# Editing a minibinder against a Bacteroidota helix-turn-helix regulator

A phenylalanine in a loop, with leucines and isoleucines nearby, marked the binding site on the target, a helix-turn-helix transcriptional regulator from Bacteroidota. Facing it was a three-helix minibinder of 71 residues.

Target sequence: MSERTPIEQYVINRVREKRKQKGWTQAEFASEAGYSYGFIGNVETANGDKKYNLNNLYRFAKVFGCSIREFFPEELSEIDQLMANK

Starting binder: HMTLKENIEGMKRWLESSPLSKEQLKELLDIFEEKLEKARKDPNVSEEVVEFLEAVVEKLEKMIKELEEEE

Predicted structure:
Amino acid sequence: MSERTPIEQYVINRVREKRKQKGWTQAEFASEAGYSYGFIGNVETANGDKKYNLNNLYRFAKVFGCSIREFFPEELSEIDQLMANK
Amino acid sequence: HMTLKENIEGMKRWLESSPLSKEQLKELLDIFEEKLEKARKDPNVSEEVVEFLEAVVEKLEKMIKELEEEE
């Protein structure tokens, strides 16, 4: 029973954006990150209940060559919007 | 429709359910401390954002302290 929080959903979207910037399919990204074939697709499913843990995010940061900070909201106004539940 | 309390608890559960190293926790702490410092100085930022960031920083500090006590 783990509904995605607004921040968890934001993070899923940011990871998806970086995957697309690399030109990777979900399966290619899963392979590059060392996860099972359908893992990324299960998490990227709209309105699904799967989500990344923070260990997944650290692995993704290494694969993308970036800091884990890039998956979190950069601007405080984004956090404000997430907290306001709009 | 998540409340502030639900968002705080969700973040705490996320941290607790992710077995991170002390170095990884310190990196997250640096990230969120920077956001908190900026939030406290910005008059346009809601009290809810400040409270959320304070709760996250406090949790990270506690987790790091517990790991240091186990060394």

All structures and outcomes here were predicted, not measured, and real binding may differ. Each variant was built on the best design so far, the incumbent, and only improvements were carried forward.

## 1. M2I and L4I

The binder's loop residue Met2 lay against target Glu3, Thr5 and Pro6, its backbone hydrogen-bonded to Asn85; Leu4 in helix 1 grazed target Met83. In our computational screen, M2I with L4I was predicted to weaken binding. Ile4 gained a firmer contact with Met83, but Ile2 kept only Pro6, perhaps because it lacked methionine's reach.

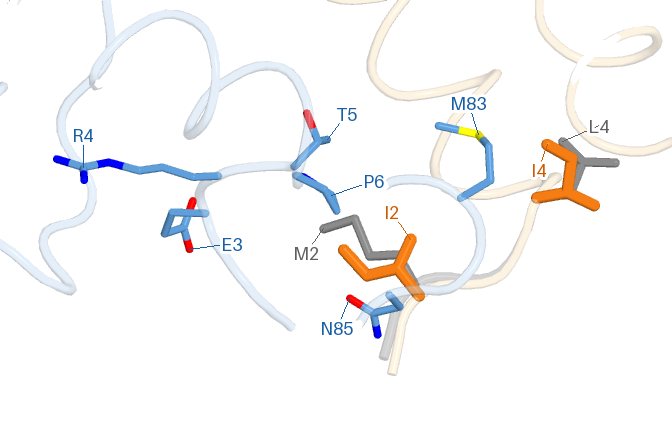
M2I and L4I, old side chains gray and new orange, with target residues including Pro6 and Met83 in blue. These views use one predicted model apiece and draw its polar contacts as dashes; some don't hold up in repeat predictions, and the text doesn't count them.

## 2. L20M and E27P

The binder's loop residue Leu20 nestled among target Leu54, Asn55 and Tyr58, and Glu27 in helix 2 touched that tyrosine. With L20M and E27P, modelled binding worsened. Met20 lost Asn55 and Pro27 only brushed Tyr58. Methionine may have fitted less snugly, or proline may have strained the helix.

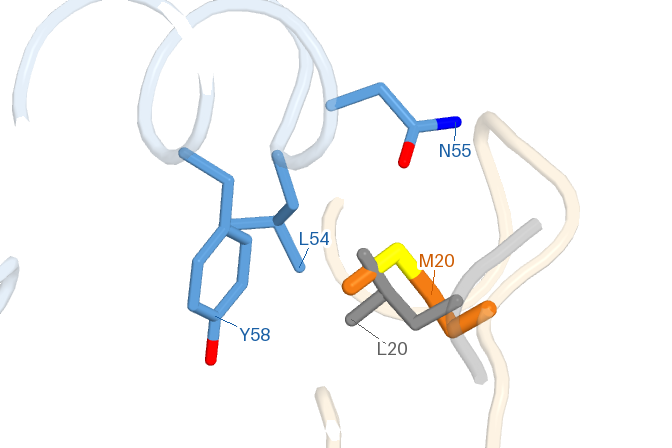
L20M with target Leu54, Asn55 and Tyr58.

## 3. M2F and N7Q

The binder's Met2 lay along the target's N-terminal stretch, and Asn7 in helix 1 touched target Met83. For the M2F, N7Q variant, we expected stronger binding than the incumbent's, and both edits were kept. Phe2 spanned target Glu3 through Pro6, while Gln7 added target Pro6 and a hydrogen bond to the Leu82 backbone. Either larger side chain may have helped by covering more surface.

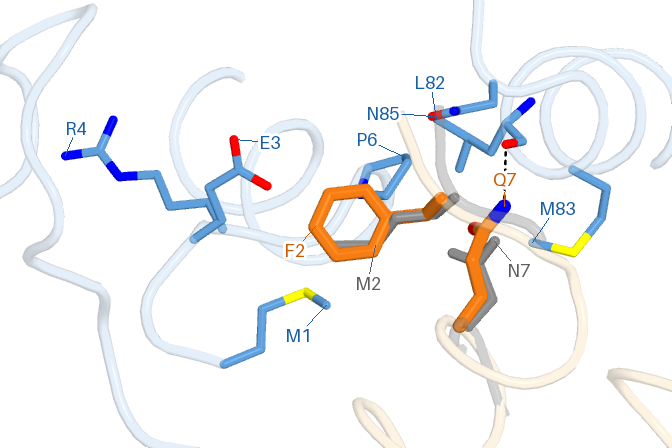
M2F and N7Q with target Glu3, Arg4, Pro6, Leu82 and Met83.

## 4. K38R, A39K and E48L

In binder helix 2, Ala39 rested on target Leu76, which Lys38 grazed; Glu48 in helix 3 brushed target Met83. K38R, A39K and E48L together were predicted to weaken binding greatly. Lys39 gained a salt bridge to target Glu75, Arg38 skimmed Glu74, and Leu48 had no steady partner. Binder Val49 shifted from target Ile79 to Leu76, suggesting disturbed packing.

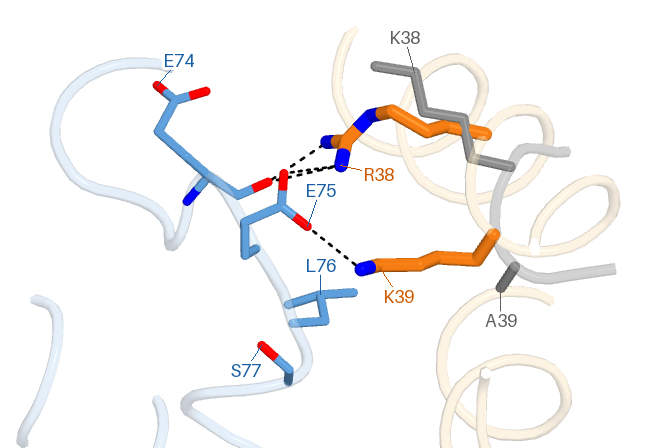
A39K and K38R with target Glu74, Glu75 and Leu76.

## 5. F32L and E34R

In binder helix 2, Phe32 met target Phe72, and Glu34 formed a salt bridge with target Arg69. With F32L and E34R, computed binding worsened sharply. Neither new residue held a steady contact. Losing the aromatic pairing, placing a positive charge near Arg69, or both could explain this.

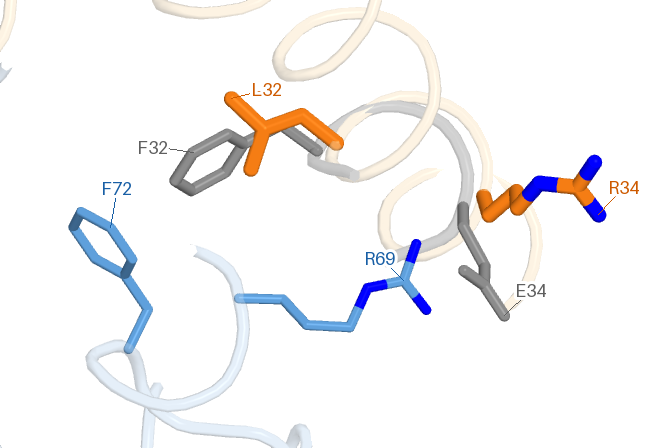
F32L and E34R with target Arg69 and Phe72.

## 6. W14M and K38R

Trp14 in binder helix 1 sat among target Glu8, Val11, Leu54, Leu57 and Phe72, hydrogen-bonding to the Tyr52 backbone. Binder Lys38 grazed target Leu76. For W14M with K38R, we expected weaker binding than the incumbent's. Met14 lost Val11, Leu57 and the hydrogen bond. Arg38 bonded to the target's Glu74 backbone, but binder Glu34 lost its salt bridge. These losses may have added up in this design.

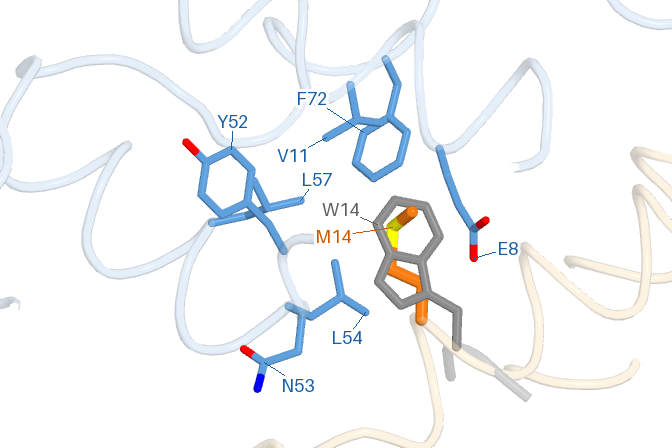
W14M with target Val11, Tyr52, Leu54, Leu57 and Phe72.

## 7. K12L, L20N and K35M

Lys12 in binder helix 1 had no steady partner, Leu20 covered the target's Leu54 patch, and Lys35 in helix 2 hydrogen-bonded to the target's Pro73 backbone. In our screen, K12L, L20N and K35M were predicted to weaken binding greatly. Met35 traded that bond for contact with target Ile79, and Leu12 remained unengaged. Asn20 scarcely reached its patch, probably being too polar for it.

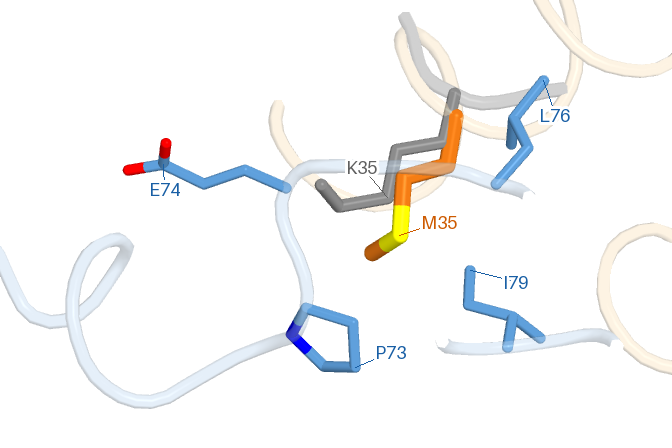
K35M with target Pro73, Glu74, Leu76 and Ile79.

## 8. E27M, A39G and D42L

The binder's Glu27 now only skimmed target Tyr58, Ser67 and Ile68; its Ala39 touched target Leu76, which loop residue Asp42 grazed. With E27M, A39G and D42L, predicted binding roughly held, and the incumbent stayed. Met27 settled against Tyr58, while Gly39 and Leu42 hardly reached Leu76. The gain and loss may have cancelled.

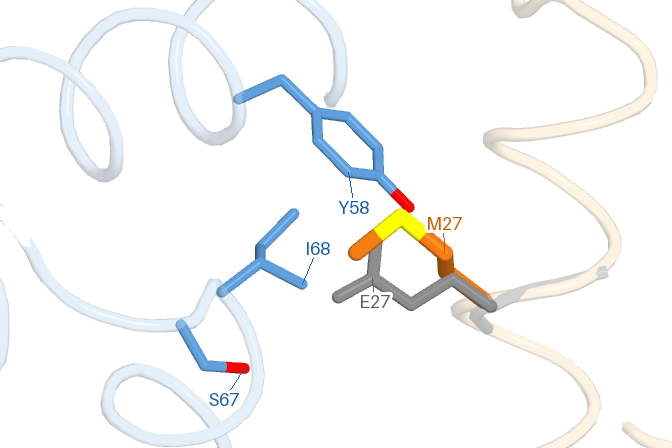
E27M with target Tyr58, Ser67 and Ile68.

## 9. Q7S, G10N and N44Y

In binder helix 1, Gln7 engaged target Pro6, Leu82 and Met83, and Gly10 brushed target Thr5 and Glu8. The binder's loop residue Asn44 grazed target Asp80. For Q7S, G10N and N44Y, we expected far weaker binding than the incumbent's. Asn10 met Thr5 and Tyr44 stayed peripheral. Ser7 kept only a faint touch on Met83, suggesting it was too short.

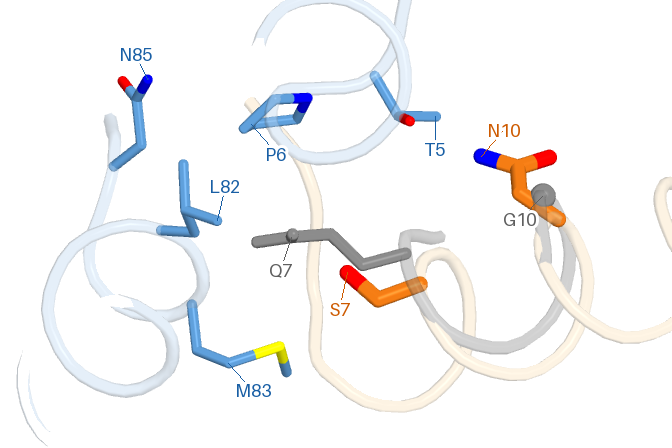
Q7S and G10N with target Thr5, Pro6, Leu82 and Met83.

## 10. F2D, L15N and L20K

The binder's Phe2 covered target Glu3 through Pro6, while Leu15 in helix 1 and Leu20 shared target Leu54. F2D, L15N and L20K were predicted to weaken binding severely. The binder could not be placed reliably, so its contacts were unknown. Making three hydrophobic residues polar or charged plausibly removed too much nonpolar contact.

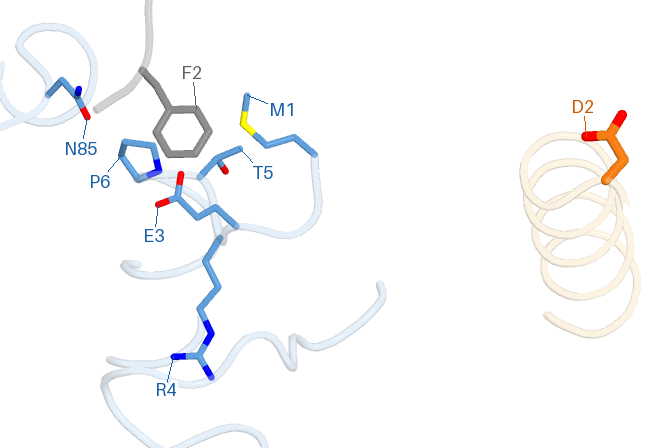
F2D, laid onto the earlier design's pose, with target Glu3, Arg4, Thr5 and Pro6.

## 11. L20F, F32Y and V45A

The binder's Leu20 occupied the target's Leu54 patch, Phe32 met target Phe72, and loop residue Val45 touched target Leu76. With L20F, F32Y and V45A, modelled binding worsened greatly. No dependable arrangement emerged, leaving crowding at 20, a buried hydroxyl at 32 and lost packing at 45 as guesses.

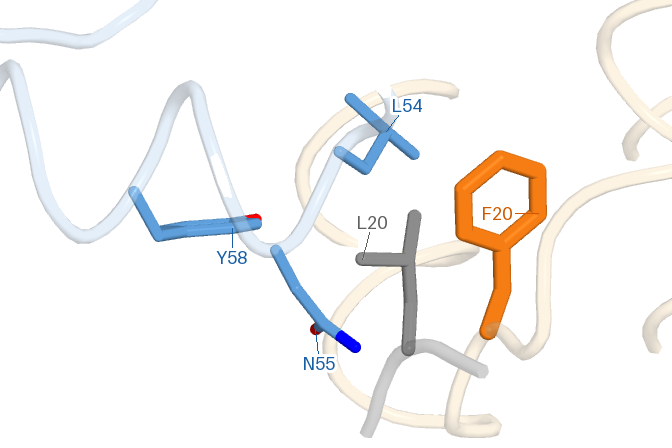
L20F with target Leu54, Asn55 and Tyr58.

## 12. S46K and V49H

The binder's loop residue Ser46 hydrogen-bonded to target Asp80, and Val49 in helix 3 lay against target Ile79 and Asp80. For S46K with V49H, we expected much weaker binding than the incumbent's. Lys46 formed a salt bridge and His49 a hydrogen bond with Asp80. However, His49 left Ile79 for target Leu76 and Ser77, and binder Ala39 and Val45 lost Leu76. The added bulk probably rearranged this patch.

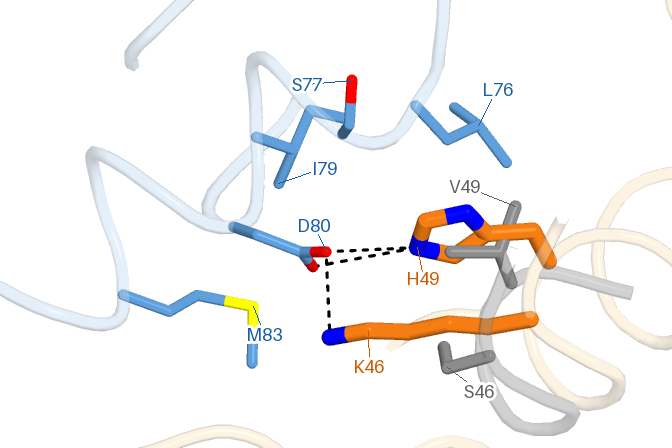
V49H and S46K with target Leu76, Ser77, Ile79 and Asp80.

## 13. S18G and V49T

The binder's loop residue Ser18 touched target Leu54 and hydrogen-bonded to its backbone; Val49 bordered target Ile79 and Asp80. S18G with V49T was predicted to leave binding about unchanged, and the incumbent stayed. Thr49, shaped like valine, kept Ile79 and hydrogen-bonded to Asp80, while Gly18 lost Leu54. One change may have offset the other.

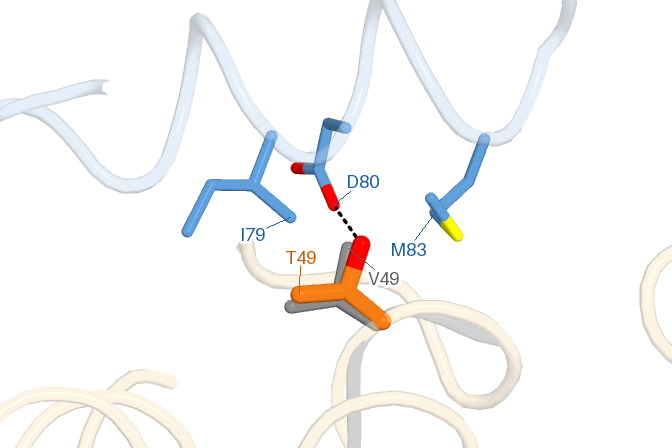
V49T with target Ile79, Asp80 and Met83.

## 14. F52M and L53P

In binder helix 3, Phe52 leaned on target Met83, and Leu53 skimmed target Leu76 and Ile79. With F52M and L53P, computed binding fell steeply. Met52 switched to target Ile7, and Pro53 met Leu76. Proline lacks a backbone hydrogen-bond donor and may have distorted the helix, though losing the aromatic ring could also have mattered.

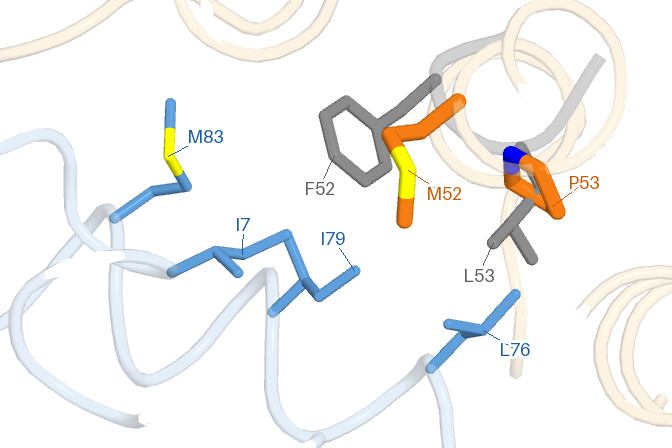
F52M and L53P with target Ile7, Leu76, Ile79 and Met83.

## 15. H1S, Q7I and V49T

The binder's terminal His1 hydrogen-bonded to target Asn85, Gln7 engaged target Pro6, Leu82 and Met83, and Val49 bordered target Ile79 and Asp80. For H1S, Q7I and V49T, we expected stronger binding than the incumbent's, and all three were kept. Ser1 made only faint contacts, Ile7 lay against target Thr5, Pro6 and Lys86, and Thr49 again hydrogen-bonded to Asp80. The new packing and that bond may both have helped, but no edit was isolated.

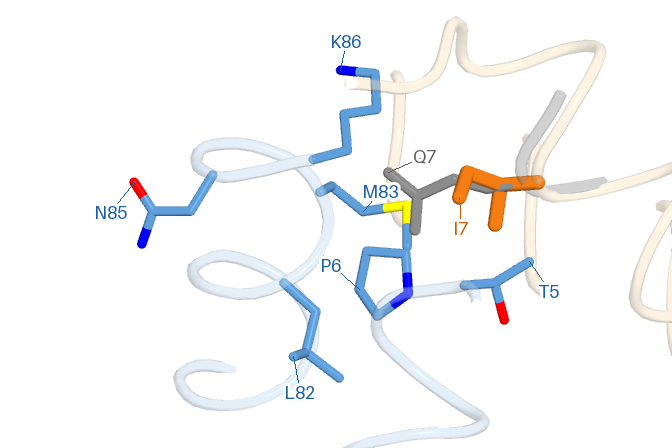
Q7I with target Thr5, Pro6, Met83 and Lys86.

## 16. W14Y and E48I

The binder's Trp14 still filled the pocket beside target Phe72, and Glu48 now formed a salt bridge with target Lys86. In our screen, W14Y with E48I was predicted to weaken binding greatly. Tyr14 gained target Ile7 and Asn53 but lost Leu57, Phe72 and the Tyr52 bond, while Ile48 gave up the salt bridge. Either a poorly fitting ring or the lost charge could have been responsible.

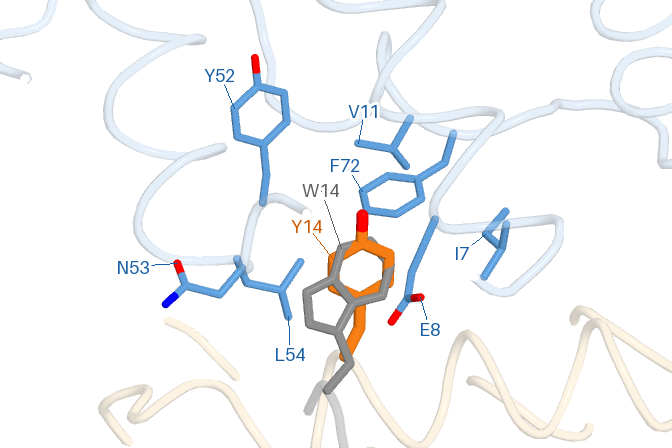
W14Y with target Ile7, Tyr52, Asn53 and Phe72.

## 17. W14M and K38R

These edits recurred on the newer incumbent, whose Trp14 occupied the same pocket and whose Lys38 grazed target Leu76. With W14M and K38R, predicted binding roughly held this time, and the incumbent stayed. Met14 touched target Glu8, Leu54 and Phe72, with binder Met11 also reaching Phe72, as in variant 6. Here, however, Arg38 rested on Leu76, which may have compensated. The cost of this pair apparently depended on the surrounding design.

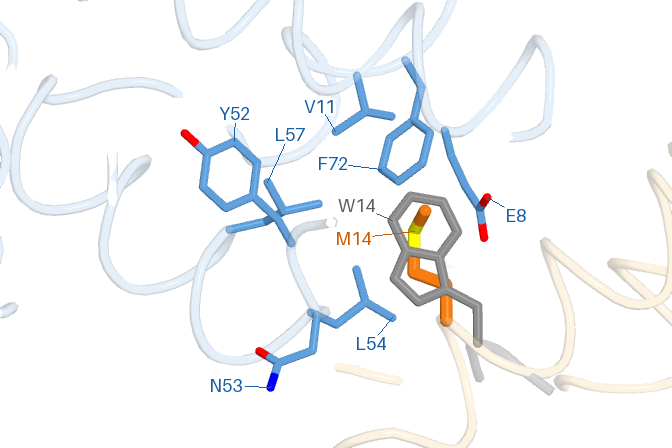
W14M with target Glu8, Val11, Leu54 and Phe72.

## 18. S1P, F52H and L53N

The binder's Ser1 brushed target Glu3 and Lys86, Phe52 touched target Met83, and Leu53 skimmed target Leu76 and Ile79. For S1P, F52H and L53N, we expected far weaker binding than the incumbent's. Pro1 met Lys86 and Asn53 met Leu76, but His52 had no steady partner. Polar side chains probably suited this hydrophobic face poorly.

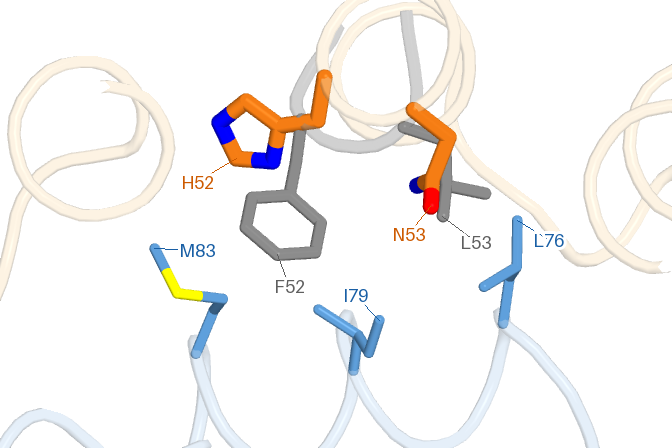
L53N and F52H with target Leu76, Ile79 and Met83.

## What the predictions favored

Variant 15 was the best design by predicted binding, with a confidently modelled interface. It differed from the start by H1S, M2F, N7I and V49T.

Final binder: SFTLKEIIEGMKRWLESSPLSKEQLKELLDIFEEKLEKARKDPNVSEETVEFLEAVVEKLEKMIKELEEEE

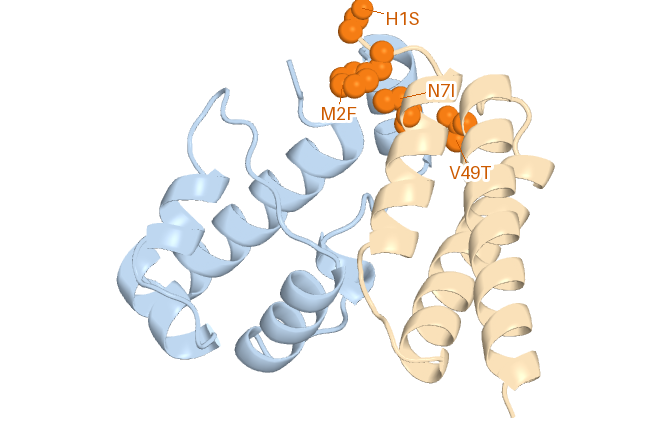
The final complex, target pale blue and binder pale orange, with side chains that differ from the start as orange spheres.

Because edits came in groups, each positional preference remained an inference. The predictions favored a hydrophobic centre, with binder Trp14, Leu15, Leu20, Leu28 and Phe32 covering the surface around target Leu54, Tyr58 and Phe72. Every variant replacing Leu20 or Phe32 fared worse, whereas methionine at 14 was tolerated in one background.

At the edges, they favored an aromatic ring at binder position 2 and isoleucine at 7 for the target's N-terminal stretch, and phenylalanine at 52 for target Met83. Small hydroxyl side chains at binder 46 and 49 suited target Asp80, and glutamates at 34 and 48 paired with target Arg69 and Lys86.

They disfavored prolines within helices, polar replacements for hydrophobic contacts, a very short side chain at 7, and bulky polar residues around target Leu76 and Asp80, even when these added a salt bridge.